The target is a DUF5085 domain-containing protein from Enterococcus.

Target sequence: MIAEAQKIEFRNVVSKYYTFVPSEMQLAIDDFFETIATNDLTPNGPFFYSINTFNQKNENEPILAEFFQPITEDNITLDKETLNFRTYFSVRDMIMTRIDSNFDVKTTESYSELIQYVEKQGLQITAPFFHLIKILDDKKFMEISLGATRVFEYLG

Starting minibinder sequence: RIIFFSKAFTDPEAYAERLLAYLSNTDPSEKELKLIRWAVKWVEAQGESSERYEELLREVEERFKKQ

The predicted pose of the binder on its target:
Amino acid sequence: MIAEAQKIEFRNVVSKYYTFVPSEMQLAIDDFFETIATNDLTPNGPFFYSINTFNQKNENEPILAEFFQPITEDNITLDKETLNFRTYFSVRDMIMTRIDSNFDVKTTESYSELIQYVEKQGLQITAPFFHLIKILDDKKFMEISLGATRVFEYLG
Amino acid sequence: RIIFFSKAFTDPEAYAERLLAYLSNTDPSEKELKLIRWAVKWVEAQGESSERYEELLREVEERFKKQ
Repeated sequence: MIAEAQKIEFRNVVSKYYTFVPSEMQLAIDDFFETIATNDLTPNGPFFYSINTFNQKNENEPILAEFFQPITEDNITLDKETLNFRTYFSVRDMIMTRIDSNFDVKTTESYSELIQYVEKQGLQITAPFFHLIKILDDKKFMEISLGATRVFEYLG
Repeated sequence: RIIFFSKAFTDPEAYAERLLAYLSNTDPSEKELKLIRWAVKWVEAQGESSERYEELLREVEERFKKQ
């Protein structure tokens, strides 16, 4: 089931770009969280990430991703090689689907499902895929979102 | 010793048990204690709480007093 008009909005978000082959993603996540922890920053929300290379056919090719973590601290100063800081992060007008198991396989299926929805509804893609990791009652689920909105058409 | 934060996503209770065992069997560095404390806070920031994570936080803070 695909939901429309979704958004990702958080205050005080740190982020960092990572390049990795898919099998190394866990190491990149661990580096990101270690960097945040060692800078004494306090988590305040879900981990989420974007990927710009959804058409990658070779699992040995690197993926460029941006990792995001909301924190409680405001107006922090960091070495830019360490982390980027945004007072506010906002991406609106997204379509979204949820998966709760078999994440590797279902993530790929979700990309296809979202792209099919864009095509069927005549939407325009406006932002890359985002992936929010959520935990509820000790159960992990993931929200996969794609920036996609209706095109204004001339009435002629 | 490597702290695998990503395991907190998959099975938070098993992750807490693993870290408690680690604390019981080793003398972790200050950096390791910071990482474990951060992992606890991250799980709590998701709106989750458990007796295991409360115990984990108490143990970490007690170890910091001895550092």

All structures and effects on binding described here are computed predictions, and none has been measured.

The first variant carries L35→E in helix 3 of the binder, where the leucine rests against the target's E34. Predicted affinity is lower than for the starting design, which remains the incumbent, the best design so far. The new glutamate lies close to the like charge of target E34, and the binder shifts. Some contacts form elsewhere, but the salt bridge from binder K34 to target D40 is lost, along with some hydrophobic packing. Repulsion between the two carboxylates is a likely cause.

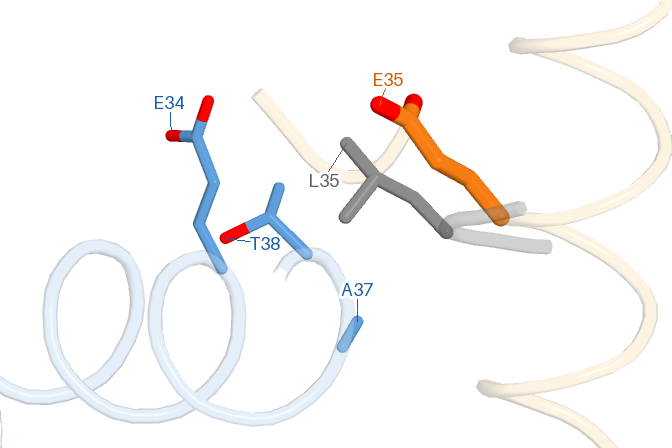
L35→E is shown with the old side chain in gray, the new one in orange, and target residues E34, A37 and T38 in blue. The close-ups each come from a single predicted structure, whose polar contacts are dashed; a bond that most other predictions lack is treated as absent in the text.

Farther along helix 3, A45→Q replaces a small side chain that touches the target's loop residues P43 and N44. The edit is expected to reduce affinity. Glutamine stays against N44 and forms a hydrogen bond to the backbone of target G45, but loses P43. The new bond may not repay the cost of ordering a flexible side chain and stripping away its water.

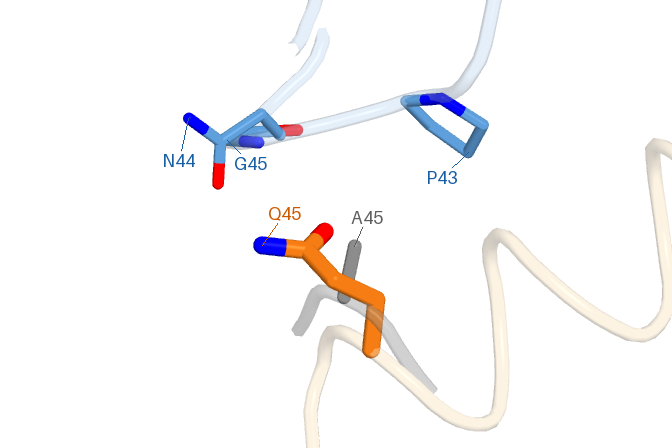
A45→Q is shown beside target residues P43, N44 and G45.

Binder W38, in the middle of helix 3, lies across the target's F33, I36, A37 and P43 and donates a hydrogen bond to the backbone of target L41. With W38→S, predicted affinity decreases sharply. No reliable model of the complex emerges, so the new contacts are unknown. Serine is probably too small and polar to cover this nonpolar patch.

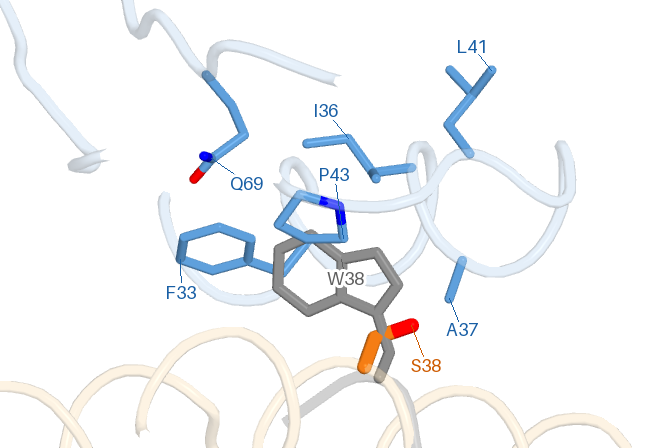
W38→S appears among target residues F33, I36, A37, L41, P43 and Q69.

A45→H puts an imidazole ring where the binder's alanine meets target P43 and N44. This is expected to hurt, and alanine stays. Histidine keeps both contacts and adds hydrogen bonds to the target's N44 and the backbone of G45. The contacts do not explain the result, a reminder that an interface can look better connected and still be predicted to bind less well.

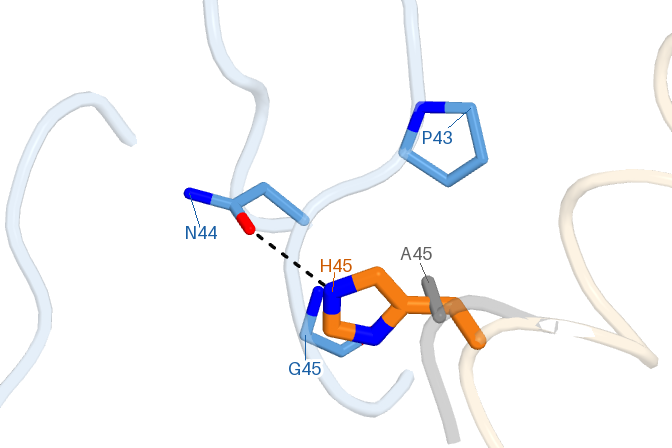
A45→H is drawn with target residues P43, N44 and G45.

E48→D shortens an acidic side chain in a binder loop. The glutamate leans on target I135 and L136 and hydrogen bonds to the backbone of D137, with its charge near the target's acidic D137 and D138. Predicted affinity is essentially unchanged, so the incumbent stands. Aspartate touches I135 and D138, lacks the hydrogen bond and remains near the charge of D138. The interactions it gives up seem to be worth little on balance.

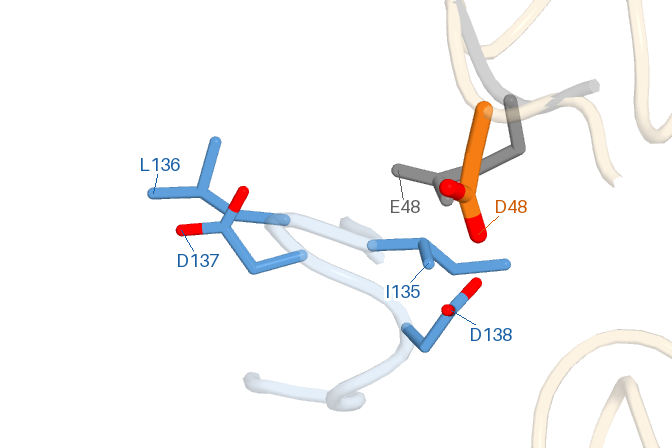
E48→D is shown near target residues I135, L136, D137 and D138.

In helix 3, binder W42 contacts the target's F33, P43, F47 and I135 and forms a hydrogen bond with target Q69. The edit W42→S is expected to reduce affinity greatly, and the variant cannot be placed on the target with confidence. An indole ring can span hydrophobic residues from several parts of a chain while offering its NH to a polar partner. Serine presumably leaves most of that space empty.

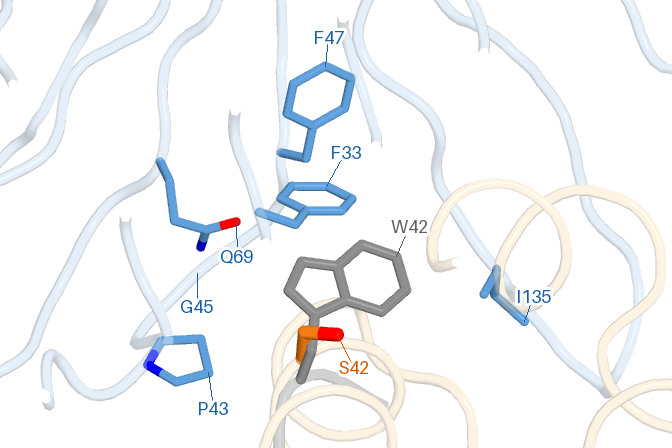
W42→S is surrounded by target residues F33, P43, G45, F47, Q69 and I135.

F5→S alters helix 1 of the binder, where the phenylalanine sits against target F33 and E34 and its backbone hydrogen bonds to target D30. Predicted affinity decreases. The serine makes no lasting contact, and although binder F4 now reaches F33, binder F9 loses its hold on the target's I29, F33 and F47. The ring at position 5 may therefore help seat its neighbours as well as make contacts of its own.

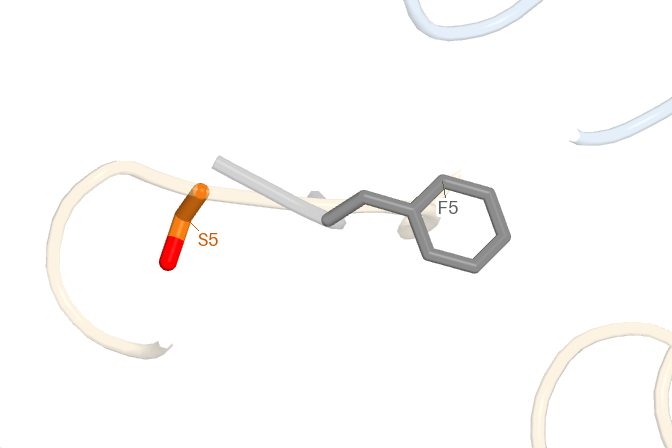
F5→S is shown with the old binder laid onto the new pose and no target residue close enough to draw.

The next variant, L35→F, exchanges the binder leucine beside target E34 for a larger, aromatic residue. Its predicted affinity is lower. Phenylalanine touches both E34 and A37 of the target, but elsewhere binder P12 parts from target I135 and binder E48 from target L136. Accommodating the ring may disturb the fit at the other end of the interface.

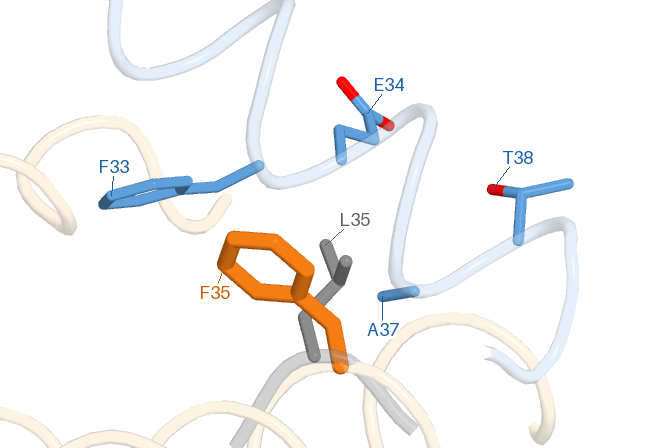
L35→F appears with target residues F33, E34, A37 and T38.

E48→S removes the binder charge near target D137 and D138, along with the side chain that reaches I135, L136 and the D137 backbone. The edit is expected to make little difference and is not kept. Serine only grazes target I135. Relief of repulsion could offset the lost contacts, but since aspartate behaves similarly, the simpler reading is that this position contributes little overall.

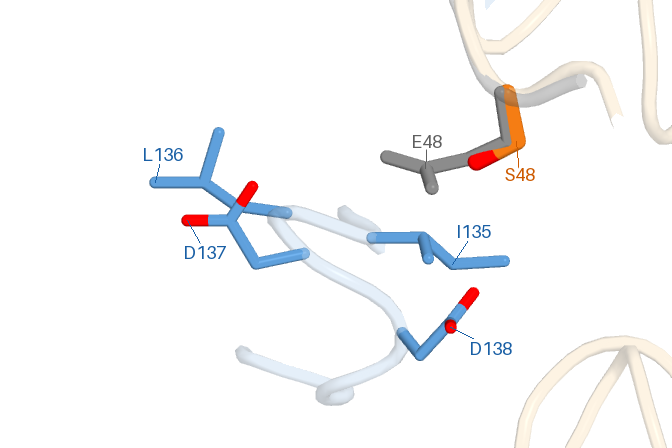
E48→S is drawn beside target residues I135, L136, D137 and D138.

W38→L puts a branched aliphatic residue in place of the binder tryptophan that covers target F33, I36, A37 and P43 and bonds to the backbone of L41. Predicted affinity increases, and this variant becomes the incumbent, so the following edits are made with L38 in place. Leucine touches the same nonpolar residues without the hydrogen bond. Taken with the serine result, this suggests that the site needs hydrophobic coverage, which leucine may supply with an easier fit than the rigid indole.

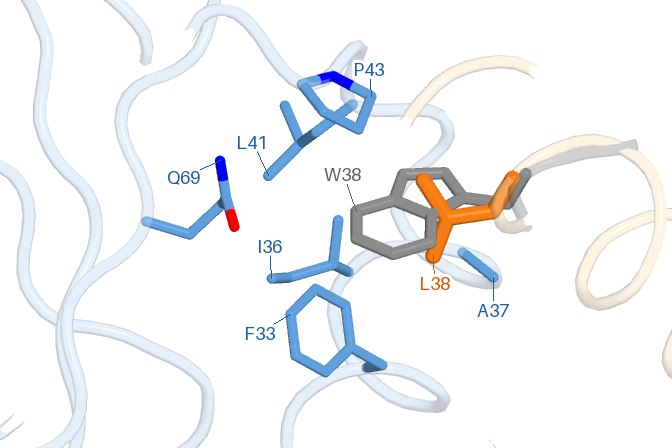
W38→L is shown among target residues F33, I36, A37, L41, P43 and Q69.

In the new incumbent, binder L35 contacts both E34 and A37 of the target. L35→P is expected to hurt badly, and the modelling finds no dependable bound arrangement. Proline lacks the backbone NH that a helix uses for hydrogen bonding, so it may distort helix 3 in addition to removing the leucine's packing.

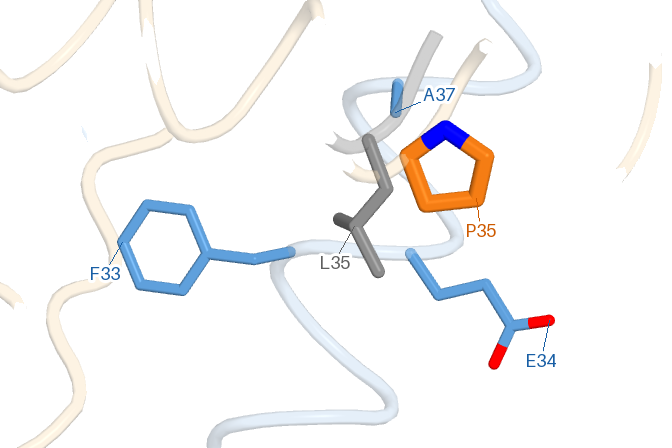
L35→P is laid onto the earlier design's pose, beside target residues F33, E34 and A37.

E13→K reverses a charge in helix 2 of the binder, where the glutamate lies near the similarly charged target D138. Predicted affinity is much lower, and the binder's position on the target becomes uncertain. Simple electrostatics would favor lysine here, so the contacts do not account for the outcome. The glutamate might instead help stabilize the binder's own structure.

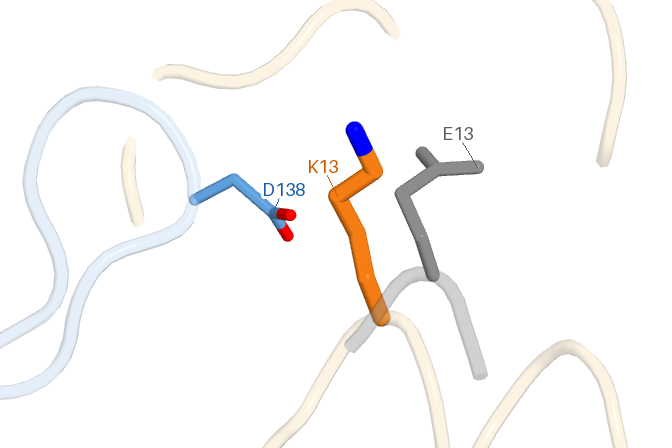
E13→K is laid onto the earlier design's pose, near target D138.

Binder F9, in helix 1, nestles among the target's I29, F33, F47 and I133. F9→L keeps the position hydrophobic while removing the ring. A large decrease in predicted affinity follows. Leucine retains I29 and F47, and its backbone hydrogen bonds to target K140, but it misses F33 and I133. Binder P12 also leaves target D138, and binder A45 leaves target P43. This pocket appears to need the breadth of a phenyl ring.

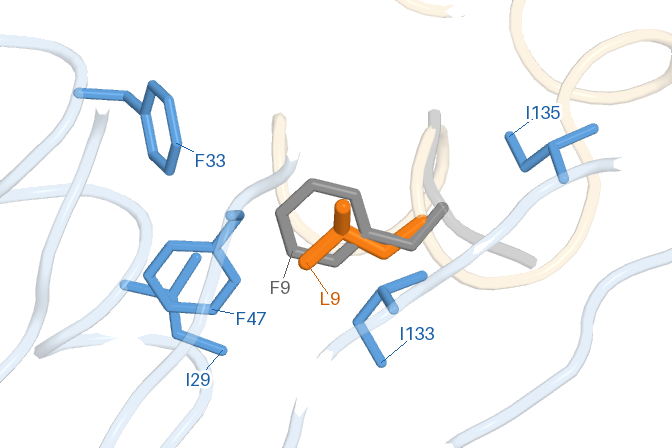
F9→L is shown among target residues I29, F33, F47, I133 and I135.

L35→A trims the binder side chain that meets target E34 and A37 to a methyl group. The edit is expected to reduce affinity severely, and no trustworthy complex is obtained. Because alanine suits a helix well, backbone disruption is an unlikely explanation. More probably, the leucine's bulk is needed, either against the target or to support nearby binder residues.

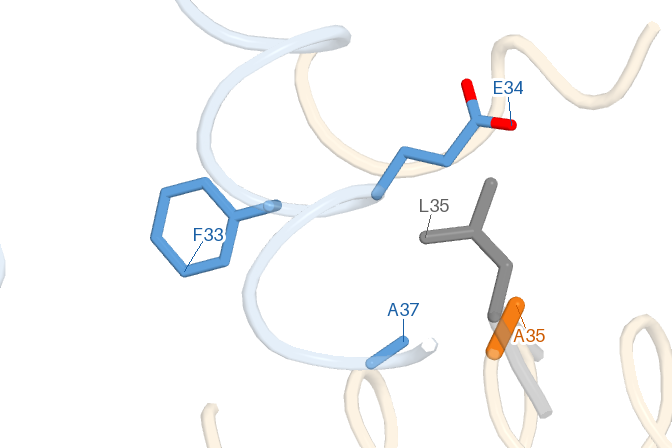
A close-up of L35→A includes target residues F33, E34 and A37.

With A45→L, a larger hydrophobic residue replaces the binder alanine next to target P43 and N44. Predicted affinity decreases steeply. The variant has no well-defined placement from which to read contacts. One possibility is that leucine, which branches close to the backbone, fits poorly against this target loop.

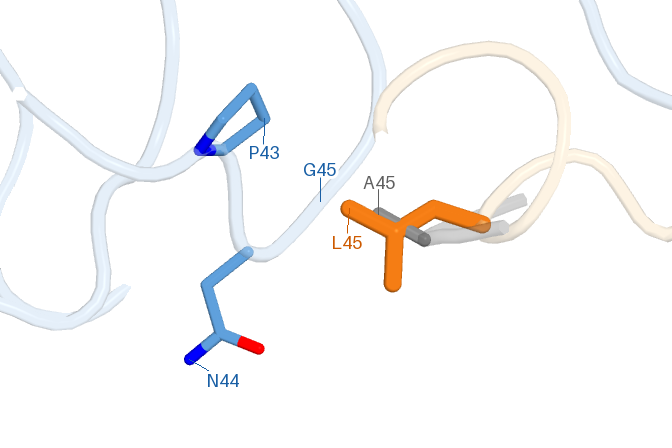
A45→L appears next to target residues P43, N44 and G45.

At the same binder position, A45→K swaps the methyl group touching target P43 and N44 for a long, positively charged side chain. Predicted affinity stays about level, and the incumbent keeps its alanine. Lysine contacts only N44, so neither greater size nor the loss of P43 is necessarily costly. Its flexible, unbranched chain may adapt to the loop while leaving the charge in water.

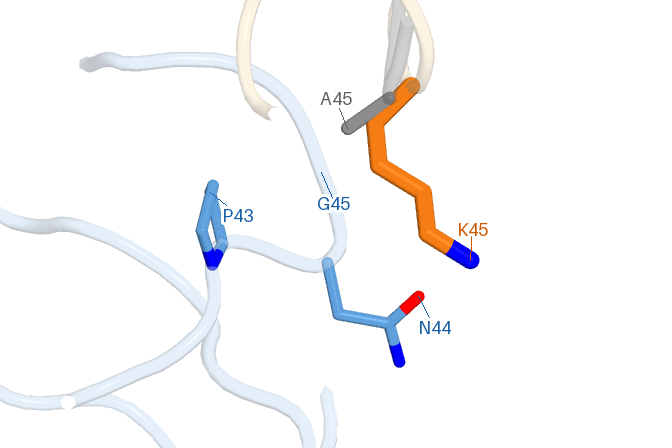
A45→K is shown alongside target residues P43, N44 and G45.

E13→N places a shorter, neutral amide where the binder's glutamate approaches target D138. This variant's predicted affinity is far lower, with no convincing bound structure. As with lysine, removing an apparent repulsion brings no benefit, and the contacts offer no explanation. Both results are consistent with a structural role for E13, perhaps because an acidic residue near the start of a helix tends to stabilize it.

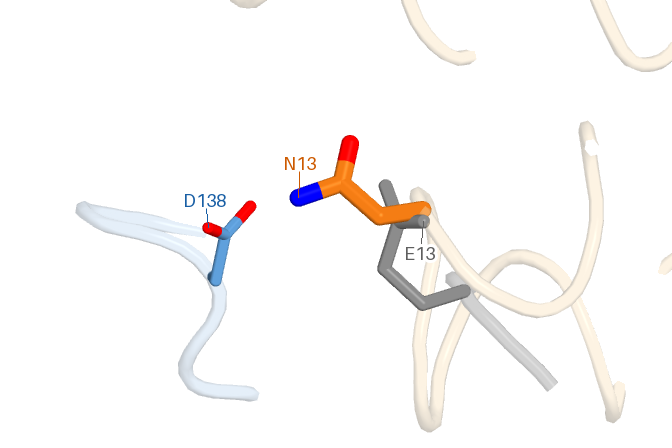
E13→N is drawn with target residue D138.

A45→Y brings a phenol ring to the spot where the binder's alanine touches target P43 and N44. It is expected to hurt substantially. Tyrosine lies against the target's N44 and G45, while binder Q46 loses its hydrogen bond to the G45 backbone and binder P12 separates from target D138. Among other changes, binder S6 gains a hydrogen bond to target Q26. The rigid ring may crowd the loop and displace Q46.

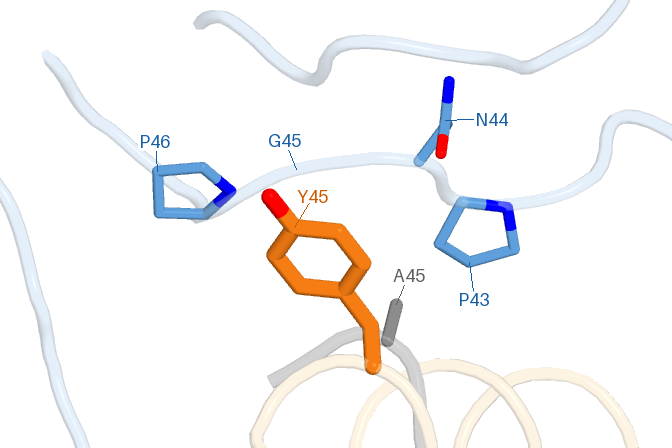
A45→Y is shown with target residues P43, N44, G45 and P46.

K7→D reverses a charge in helix 1 of the binder, at a lysine with no consistent target contact. The edit is expected to enhance affinity, and the variant becomes the incumbent. Aspartate forms a hydrogen bond with target Q26, and the neighbouring binder S6 gains one to the same residue. The short carboxylate is a good acceptor for a glutamine amide, and together these bonds probably steady this end of the interface.

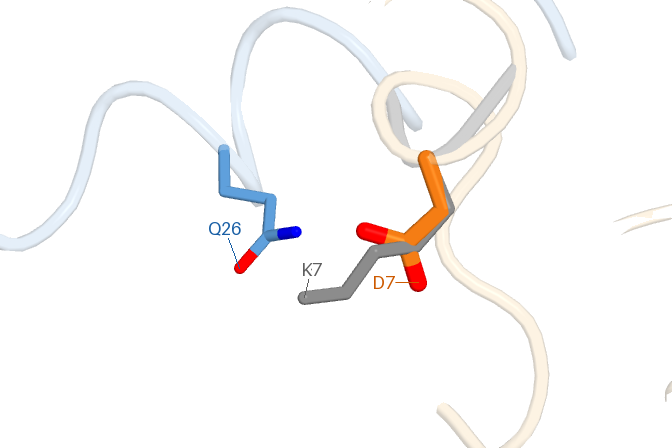
K7→D is shown beside target residue Q26.

The best design overall carries W38→L and K7→D. Its predicted affinity is much higher than that of the starting design, and its interface is modelled with confidence.

Final sequence: RIIFFSDAFTDPEAYAERLLAYLSNTDPSEKELKLIRLAVKWVEAQGESSERYEELLREVEERFKKQ

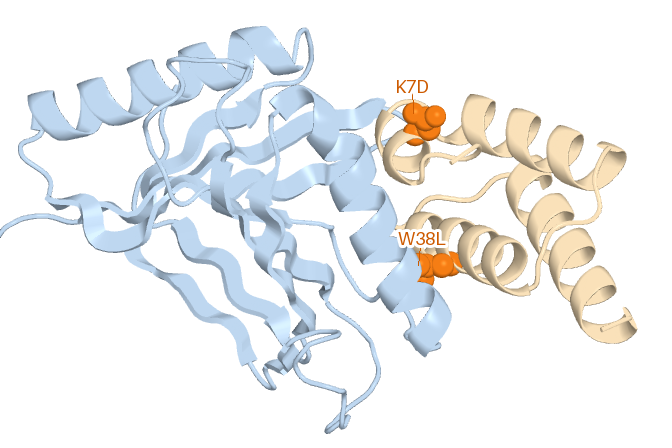
The whole final complex shows the target in pale blue and the binder in pale orange, with the side chains from K7→D and W38→L as orange spheres.

Against this target, the predictions favor a binder that covers the hydrophobic surface around target F33, P43 and F47 with closely fitted side chains. Binder F9 and W42 appear central and are best kept as large aromatics, with F5 in support. Position 38 favors leucine over tryptophan, and both far over serine. Position 35 also favors leucine, since acidic, aromatic, small and helix-breaking replacements all lower predicted affinity.

Around that core, the predictions favor hydrogen bonding to target Q26 from binder S6 and D7. The best design also retains the salt bridge from binder K34 to target D40 and the bond from binder Q46 to the backbone of target G45, though neither position is tested directly. Position 45 suits alanine and tolerates lysine, whereas glutamine, histidine and especially leucine and tyrosine are expected to hurt. Position 48 accepts glutamate, aspartate or serine about equally. The predictions argue against cutting core side chains down to small ones, against assuming that an added hydrogen bond will help, and against replacing binder E13 merely because it sits near a like charge.